# Binder design against a helix-turn-helix transcriptional regulator

The target is a helix-turn-helix transcriptional regulator from Phaeodactylibacter sp.

Target sequence: MAMYISKNINFLRKGLGFTQGDVAEKIGKTIATVSDYEKGRSLPPLDITVKLCNLFGVTLDELVSRDLAREGYSPQQPLPKEHTDKGNPELLNRLLVQKLEEVAEELKENYPEAYRKLKLEELIRKGK

Starting binder: GSEEPELSKEELERFKRRMRRIMREYSDVGKRHFGGRIPKNIENFYEAIMRALDEELKELEAQ

The predicted pose of the binder on its target:
């Protein structure tokens, strides 16, 4: 399975003029951790991947599935719809779980009895 | 008094629509860009949550 996430983090960071320290501060990690992500030594967790997408102004598909440096990607260009079937579905699935957890948290905060009755936390946890 | 507001029929339908939209958007990304569909275990979780919301909606409608 081919992923471009480490290459794209490095490419987008440099293209936007950020240091690794700038990225680390914005995503709540250390410089060493950002370096590891860029070198492919560790894969960012789902929440960090979402923060990186937001920081760089790209979609998950762009960050993970496309070789942006090879395409000559410009952050200000309109994105073509496209196209590679290459990706890591585990990262997509973890992002999906995070999004479902955000909905469940809204229920928990606003309707705590219904949240407990529906057992949403347990259902989501078992599904991992 | 009540310790928290009850979940109304309208709020249940709103949460169902949000869940359905999330699944559709992520299923679309998975099919187009990751060469596959959402894993069965995640589909089962979504379906279990939707079933629980539907059961609660039926209870409210029966009142």
């Amino acid at each position: 399975m081919a992923m471009y996430i480490s290459k794209n983090i490095n490419f987008l960071r440099k293209g936007l003029g950020f240091t690794q320290g700038d990225v680390a501060e914005k995503i709540g990690k250390t410089i060493a951790t950002v370096s590891d992500y860029e070198k492919g030594r560790s894969l960012p967790p789902l929440d960090i991947t979402v923060k990186l997408c937001n920081l760089f102004g790209v979609t998950l598909d762009e960050l993970v599935s496309r070789d942006l440096a090879r395409e000559g990607y410009s952050p200000q260009q309109p994105l073509p719809k496209e196209h590679t079937d290459k990706g890591n579905p585990e990262l997509l699935n973890r992002l999906l779980v995070q999004k479902l957890e955000e909905v469940a948290e809204e229920l928990k905060e606003n309707y705590p009895e219904a949240y407990r009755k529906l057992k949403l936390e347990e259902l989501i946890r078992k599904g991992k | 008094g009540s310790e928290e507001p009850e979940l109304s029929k309208e709020e249940l339908e709103r949460f169902k629509r949000r869940m359905r939209r999330i699944m559709r958007e992520y299923s679309d990304v998975g099919k187009r860009h990751f060469g596959g569909r959402i894993p069965k275990n995640i589909e089962n979780f979504y379906e279990a949550i939707m079933r629980a919301l539907d059961e609660e909606l039926k209870e409210l409608e029966a009142q």

All structures and binding effects described here are computed predictions rather than laboratory measurements.

## The leucine patch around target L96

How should Y26V/F45E rank against the parent sequence, the best design so far and initially the starting binder?

Below it in predicted binding. In the parent, binder Y26 on helix 1 covers target L92, L95 and L96, while binder F45 on helix 2 meets target G127. The candidate has no reliable pose. Valine may be too short for the leucine patch, or glutamate too polar to replace phenylalanine.

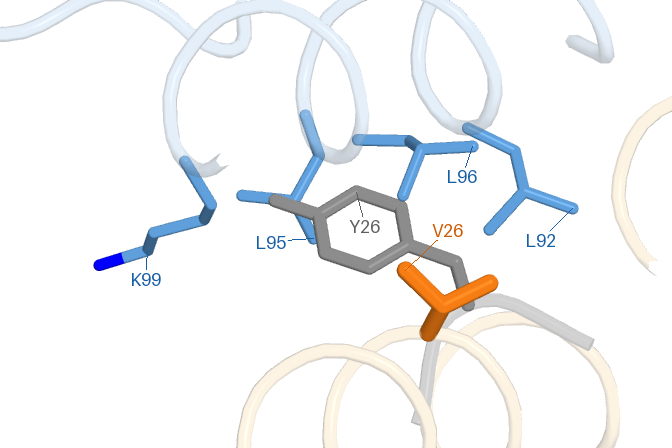
Y26V beside target L92, L95 and L96, with the old side chain gray, the new one orange and target residues blue. Only one of the repeated predictions is pictured each time, with dashes for its possible hydrogen bonds; the discussion ignores those that don't recur across predictions.

Is P5Q/I38Y a stronger binder?

No, it is predicted to be weaker. Both swaps lie in loops, where binder P5 rests on target Y111 and binder I38 on target L96. Compact nonpolar residues may suit these spots, but the candidate's placement is too uncertain to tell.

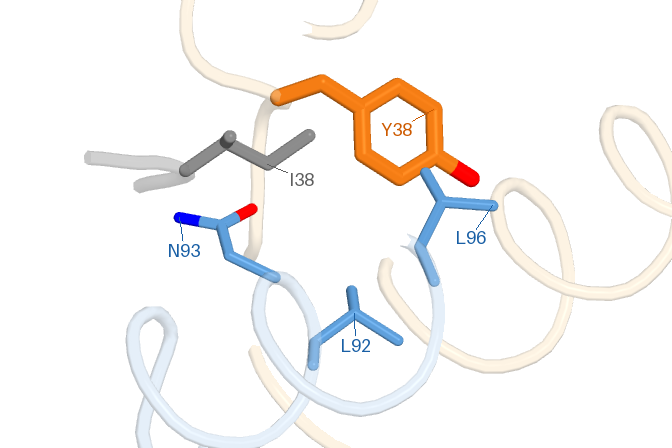
I38Y near target L92, N93 and L96.

Does Y26I/I38V damage the interface?

Yes, predicted binding suffers, and no dependable pose emerges. Both original side chains contact target L96. Their replacements are hydrophobic but smaller, suggesting that reach matters as well as greasiness.

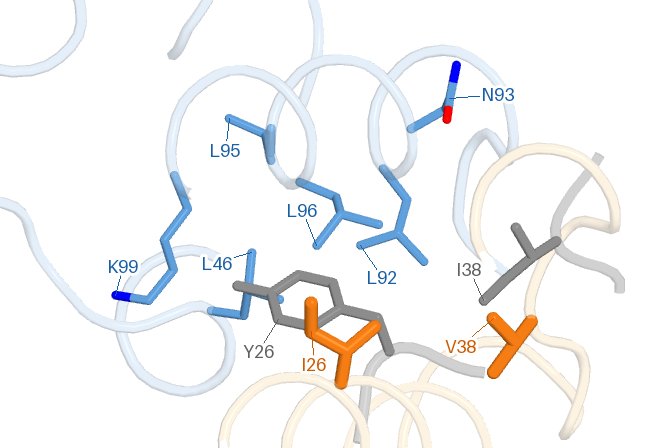
Y26I/I38V around target L92, L95 and L96.

## The rims near target Y111 and G127

Where does L7N/E59D rank against the parent sequence?

Lower, by prediction. Binder loop residue L7 nestles against target L107, Y111 and A114, and binder E59 on helix 2 forms a salt bridge with target K117. The new pose is uncertain, but asparagine plausibly suits the nonpolar patch poorly, and aspartate has less reach than glutamate.

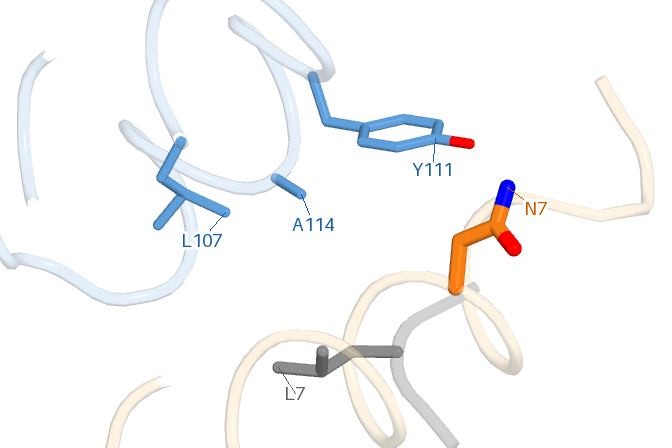
L7N beside target L107, Y111 and A114.

Does S2P/E11Q/F45M bind more strongly?

Yes, it is predicted to, and it becomes the parent sequence. Binder M45 keeps the contact with target G127 and adds I124, perhaps because methionine bends where a ring cannot. Binder position 2 still makes no lasting contact, and position 11 stays against target Y111. Elsewhere, binder E25 gains a hydrogen bond to the backbone of target L46. No single swap can be credited.

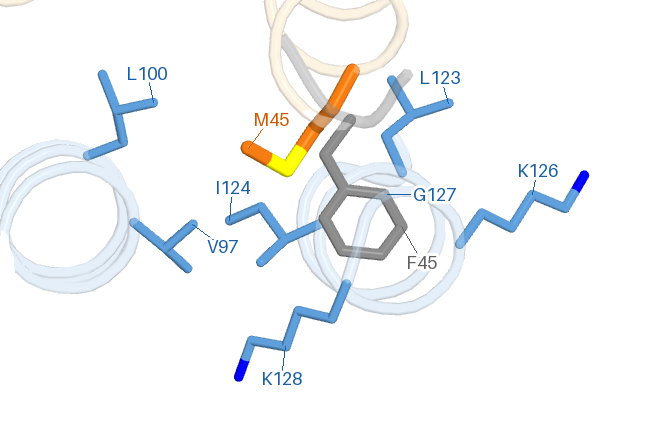
F45M near target I124 and G127.

Does E4R/N41K harm the interface?

No, predicted binding benefits, and both swaps are carried forward. E4R removes a likely repulsion between the binder's opening loop and target E113. On binder helix 2, N41 hydrogen-bonds to the backbone of target G127, whereas its lysine replacement lies against G127 and bonds to the backbone of target K128. Either change could help.

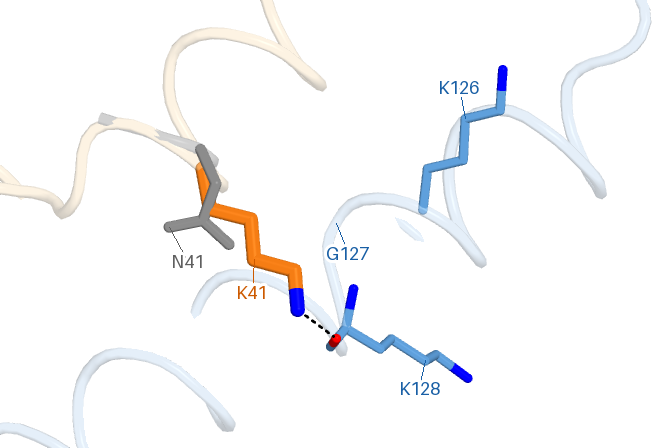
N41K beside target G127 and K128.

## The hydrophobic core and its edges

How should R18Q/L53P rank against the parent sequence?

Far below it in predicted binding. On binder helix 1, Q18 keeps contact with target V103 but loses arginine's salt bridge to target E106. Binder position 53 only grazes target L118 either way, but proline lacks a backbone hydrogen-bond donor and may destabilize helix 2.

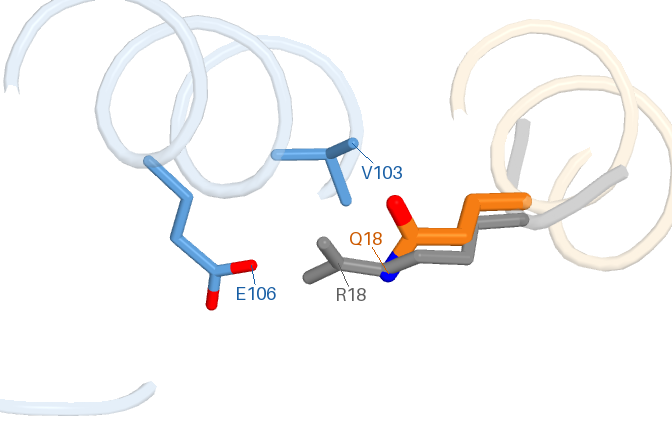
R18Q beside target V103 and E106.

Is Q11N/L53F a stronger binder?

Yes, far stronger by prediction, and it becomes the parent sequence. Where binder L53 skims target L118, F53 settles against target L107, L118 and L120, apparently filling a hydrophobic hollow. Binder N11 also hydrogen-bonds to target Y111, replacing a packing contact, and binder M19 reaches target A104, so the gain may be shared.

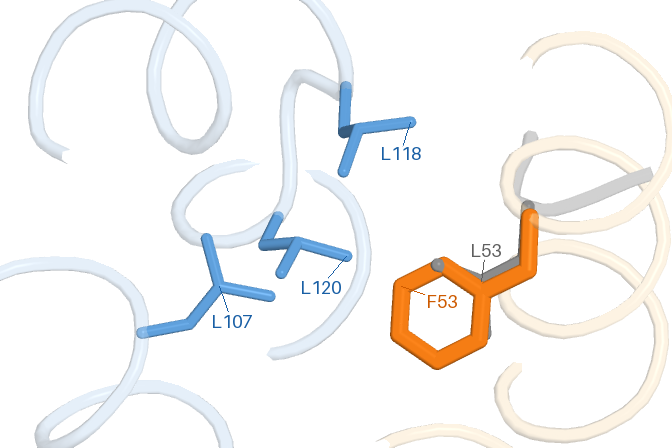
L53F among target L107, L118 and L120.

Does E25Y/A52F damage the interface?

Yes, modelled binding suffers greatly. Binder E25 sits near the like charge of target D47 but bonds to the backbone of target L46; tyrosine makes no persistent contact. On binder helix 2, F52 engages target A114, K117 and L118, where alanine only brushes L118 and L123. Binder M19, I22 and I49 lose contacts, so the added bulk may shift the core.

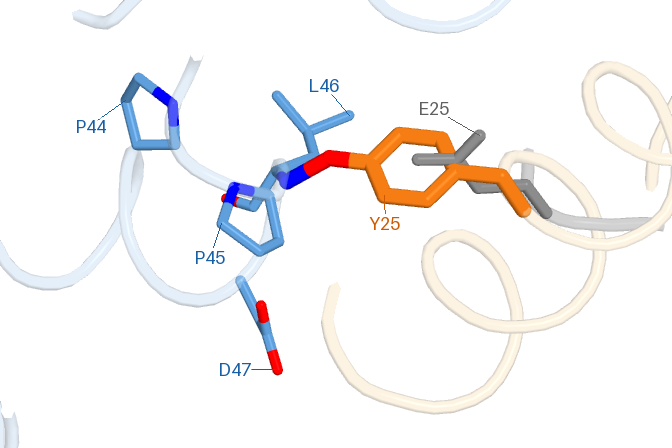
E25Y near target L46 and D47.

Where does M19F/D28R/R37P rank against the parent sequence?

Below it, in the prediction. On binder helix 1, F19 retains methionine's contacts with target L100, V103 and A104 and adds L120. However, binder M23, I38 and I42 all lose target L96. Binder positions 28 and 37 make no stable contact before or after, so the ring may be acting as a wedge, although effects on folding remain possible.

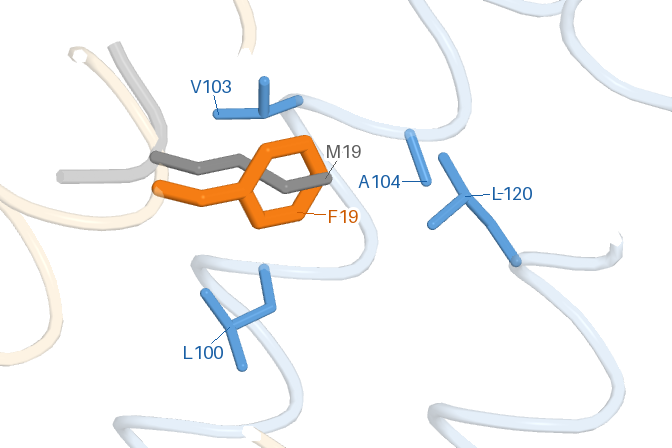
M19F among target L100, V103, A104 and L120.

Does E6M/I22S bind more strongly?

No, it is expected to bind more weakly. Binder I22 on helix 1 presses against target K99 and L100, which small, polar serine scarcely reaches. Binder loop position 6 remains marginal beside target Y111, making lost hydrophobic packing the likelier cause.

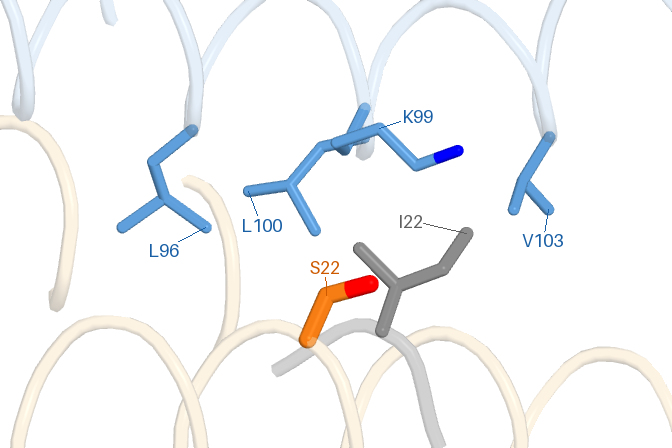
I22S beside target L96, K99 and L100.

Does N11D/F53L harm the interface?

Yes, predicted binding suffers. Binder D11 preserves the hydrogen bond to target Y111, but binder L53 gives up target L107 and L120 and hardly meets L118. This supports a role for the phenylalanine ring, though the new charge at position 11 could also contribute.

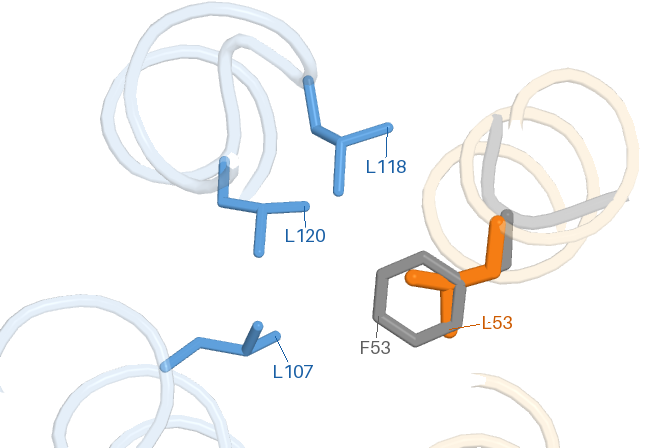
F53L among target L107, L118 and L120.

## The faces of the two binder helices

How should V29I/L57I rank against the parent sequence?

About level in predicted binding, so the parent stays. Binder V29 on helix 1 contacts target L46 and L92, while isoleucine keeps only L92. Binder position 57 on helix 2 has no lasting contact either way. These conservative swaps seem tolerated.

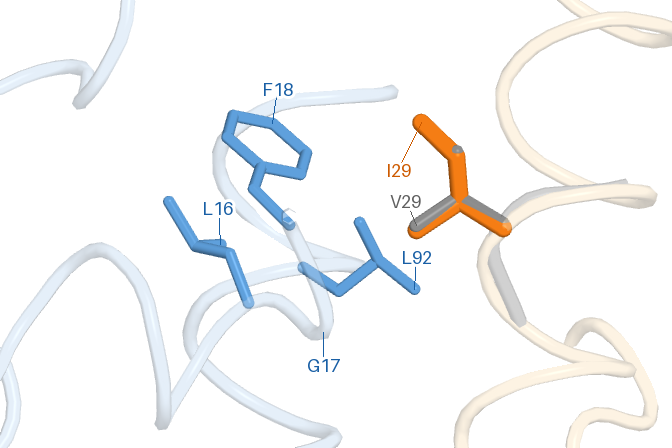
V29I near target F18 and L92, with the old binder laid onto the new pose.

Is M45V/A52G/F53Y a stronger binder?

No, it is predicted to be far weaker. Binder position 45 trades target I124 and G127 for L123, and binder Y53 retains only a glancing contact with target L107. Its hydroxyl may be unwelcome among leucines. Binder position 52 remains in faint contact, but glycine, like valine at 45, could loosen helix 2.

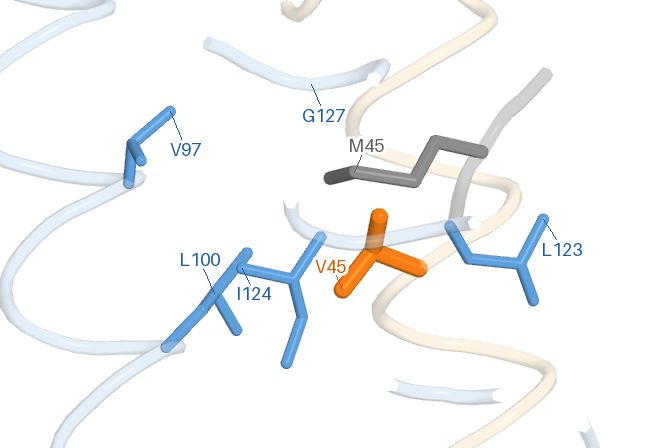
M45V near target L123, I124 and G127.

Does K41Y/I42F/F53M damage the interface?

Yes, predicted binding falls sharply, and the candidate cannot be placed reliably. In the parent, binder K41 bonds to the target's end, binder I42 fits against target N93, L96 and V97, and binder F53 occupies the leucine hollow. A ring at 42 may crowd its site, and methionine may fill the hollow poorly, but the effects cannot be separated.

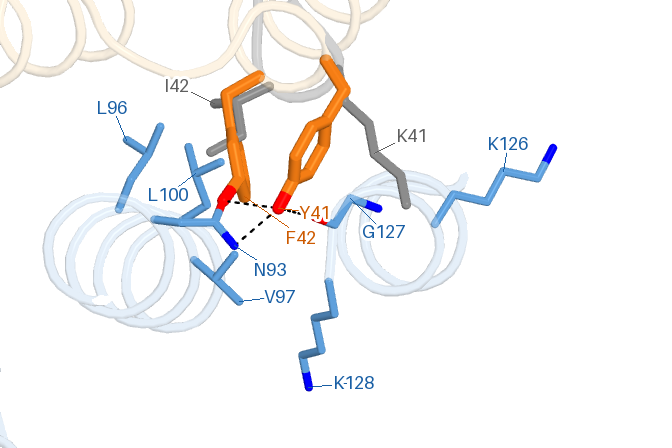
K41Y/I42F near target N93, L96, V97 and K128.

Where does E6Q/Y26W/A52L rank against the parent sequence?

Lower in computed binding. Binder W26 keeps most of tyrosine's partners, adds target P45 and hydrogen-bonds to the backbone of target L92. Binder L52 fits more closely against target L118 and L123, while binder position 6 stays peripheral. Although binder E56 loses target L118, the contacts do not readily explain the decline.

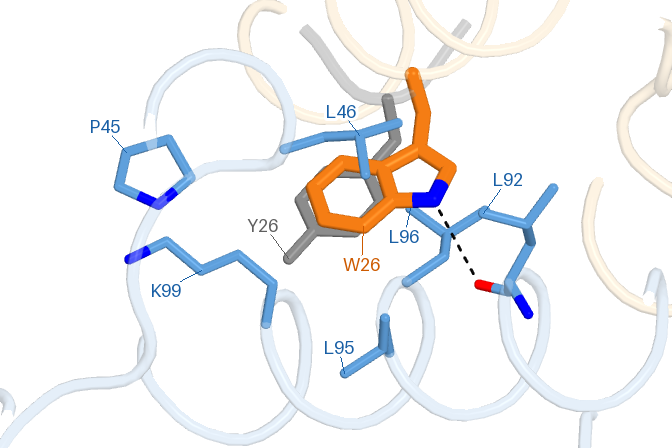
Y26W among target P45, L46, L92 and L96.

Does F15M/M19K bind more strongly?

No, far more weakly by prediction, with no trustworthy pose. Binder F15 on helix 1 normally spans target V103, E106, L107 and Y111, and binder M19 covers target L100, V103 and A104. Removing the ring while putting a charge into this largely nonpolar core is probably costly.

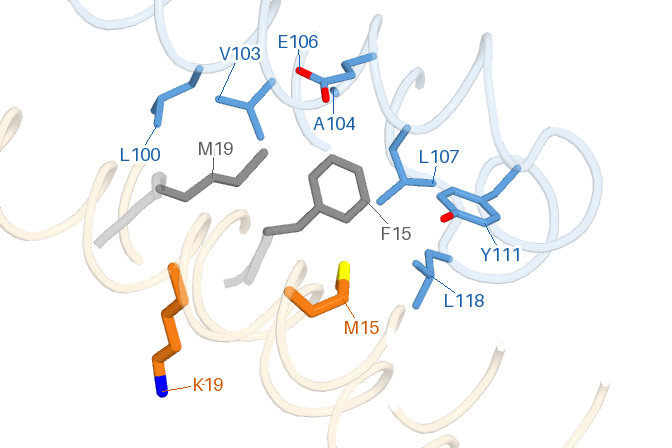
F15M/M19K near target L100, V103 and L107, with the candidate laid onto the earlier design's pose.

Does E25W/G30L/I49Y harm the interface?

Yes, expected binding suffers greatly. Binder W25 forfeits the backbone bond to target L46. On binder helix 2, Y49 keeps target L120 but loses L123, and binder K41 and M45 lose target K128 and I124, respectively. Binder L30 gains packing against target P89 and L92 that glycine lacks, apparently too little to compensate.

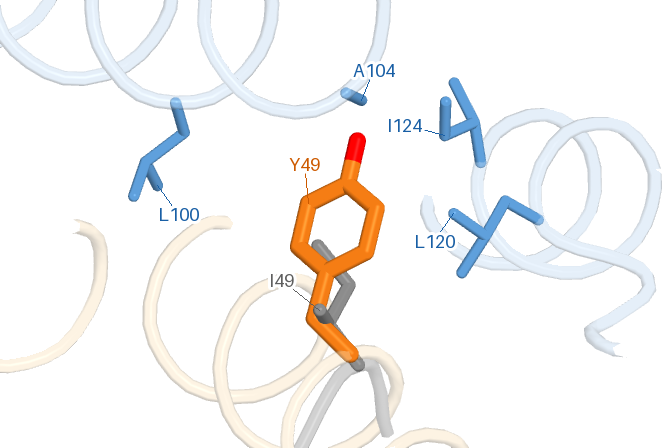
I49Y near target L100, L120 and I124, with the old binder laid onto the new pose.

How should E6Q/K41V/E56F rank against the parent sequence?

Roughly level by prediction, so the parent stays. Binder V41 loses the backbone bond to target K128. On binder helix 2, F56 sacrifices a salt bridge with target K117 but still contacts K117 and L118 and adds A114. Binder position 6 remains marginal. New packing may offset the lost polar bonds.

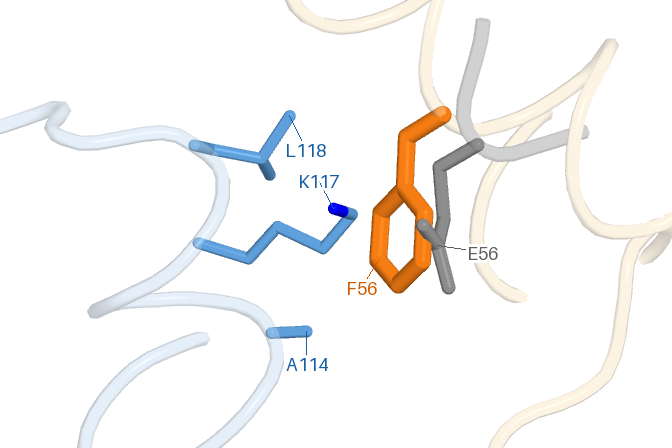
E56F beside target A114, K117 and L118.

## The whole interface

The best design is the candidate produced by Q11N/L53F. It differs from the start by S2P/E4R/E11N/N41K/F45M/L53F and is predicted to bind far better, with a confidently modelled interface.

Final binder: GPERPELSKENLERFKRRMRRIMREYSDVGKRHFGGRIPKKIENMYEAIMRAFDEELKELEAQ

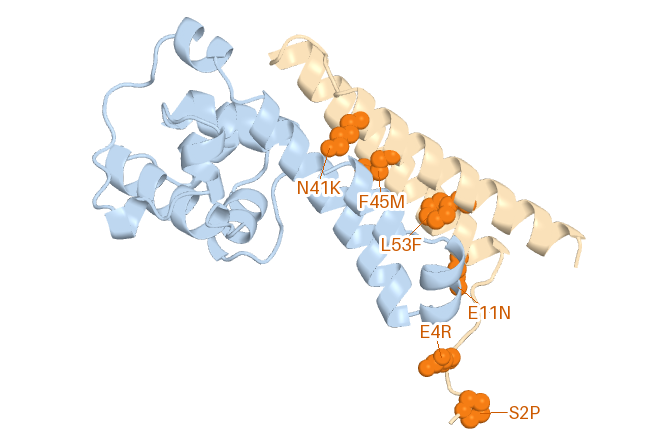
The final complex, with the target pale blue, the binder pale orange and side chains that differ from the start as orange spheres.

The predictions favor a closely fitted hydrophobic face against the target's leucine-rich helices. On binder helix 1, that means aromatic F15 and Y26 with nonpolar M19 and I22. On helix 2, it means aliphatic I42 and I49, flexible M45, and a phenylalanine at 53 against target L107, L118 and L120. Binder L7 and I38 extend this face into the loops.

Around the core, the favored design pairs binder R4, R18 and E56/E59 with the opposite charges of target E113, E106 and K117, respectively. Binder N11 hydrogen-bonds to target Y111, and binder E25 and K41 to the target backbone. Binder K41 and E56 appear replaceable, at least together.

Because the swaps come in groups, preferences at single positions remain inferences. The predictions nevertheless favor avoiding smaller or charged core residues, proline or glycine within helix 2, and extra bulk at binder positions 19, 25, 26, 42, 49 and 52, even where it adds local contacts.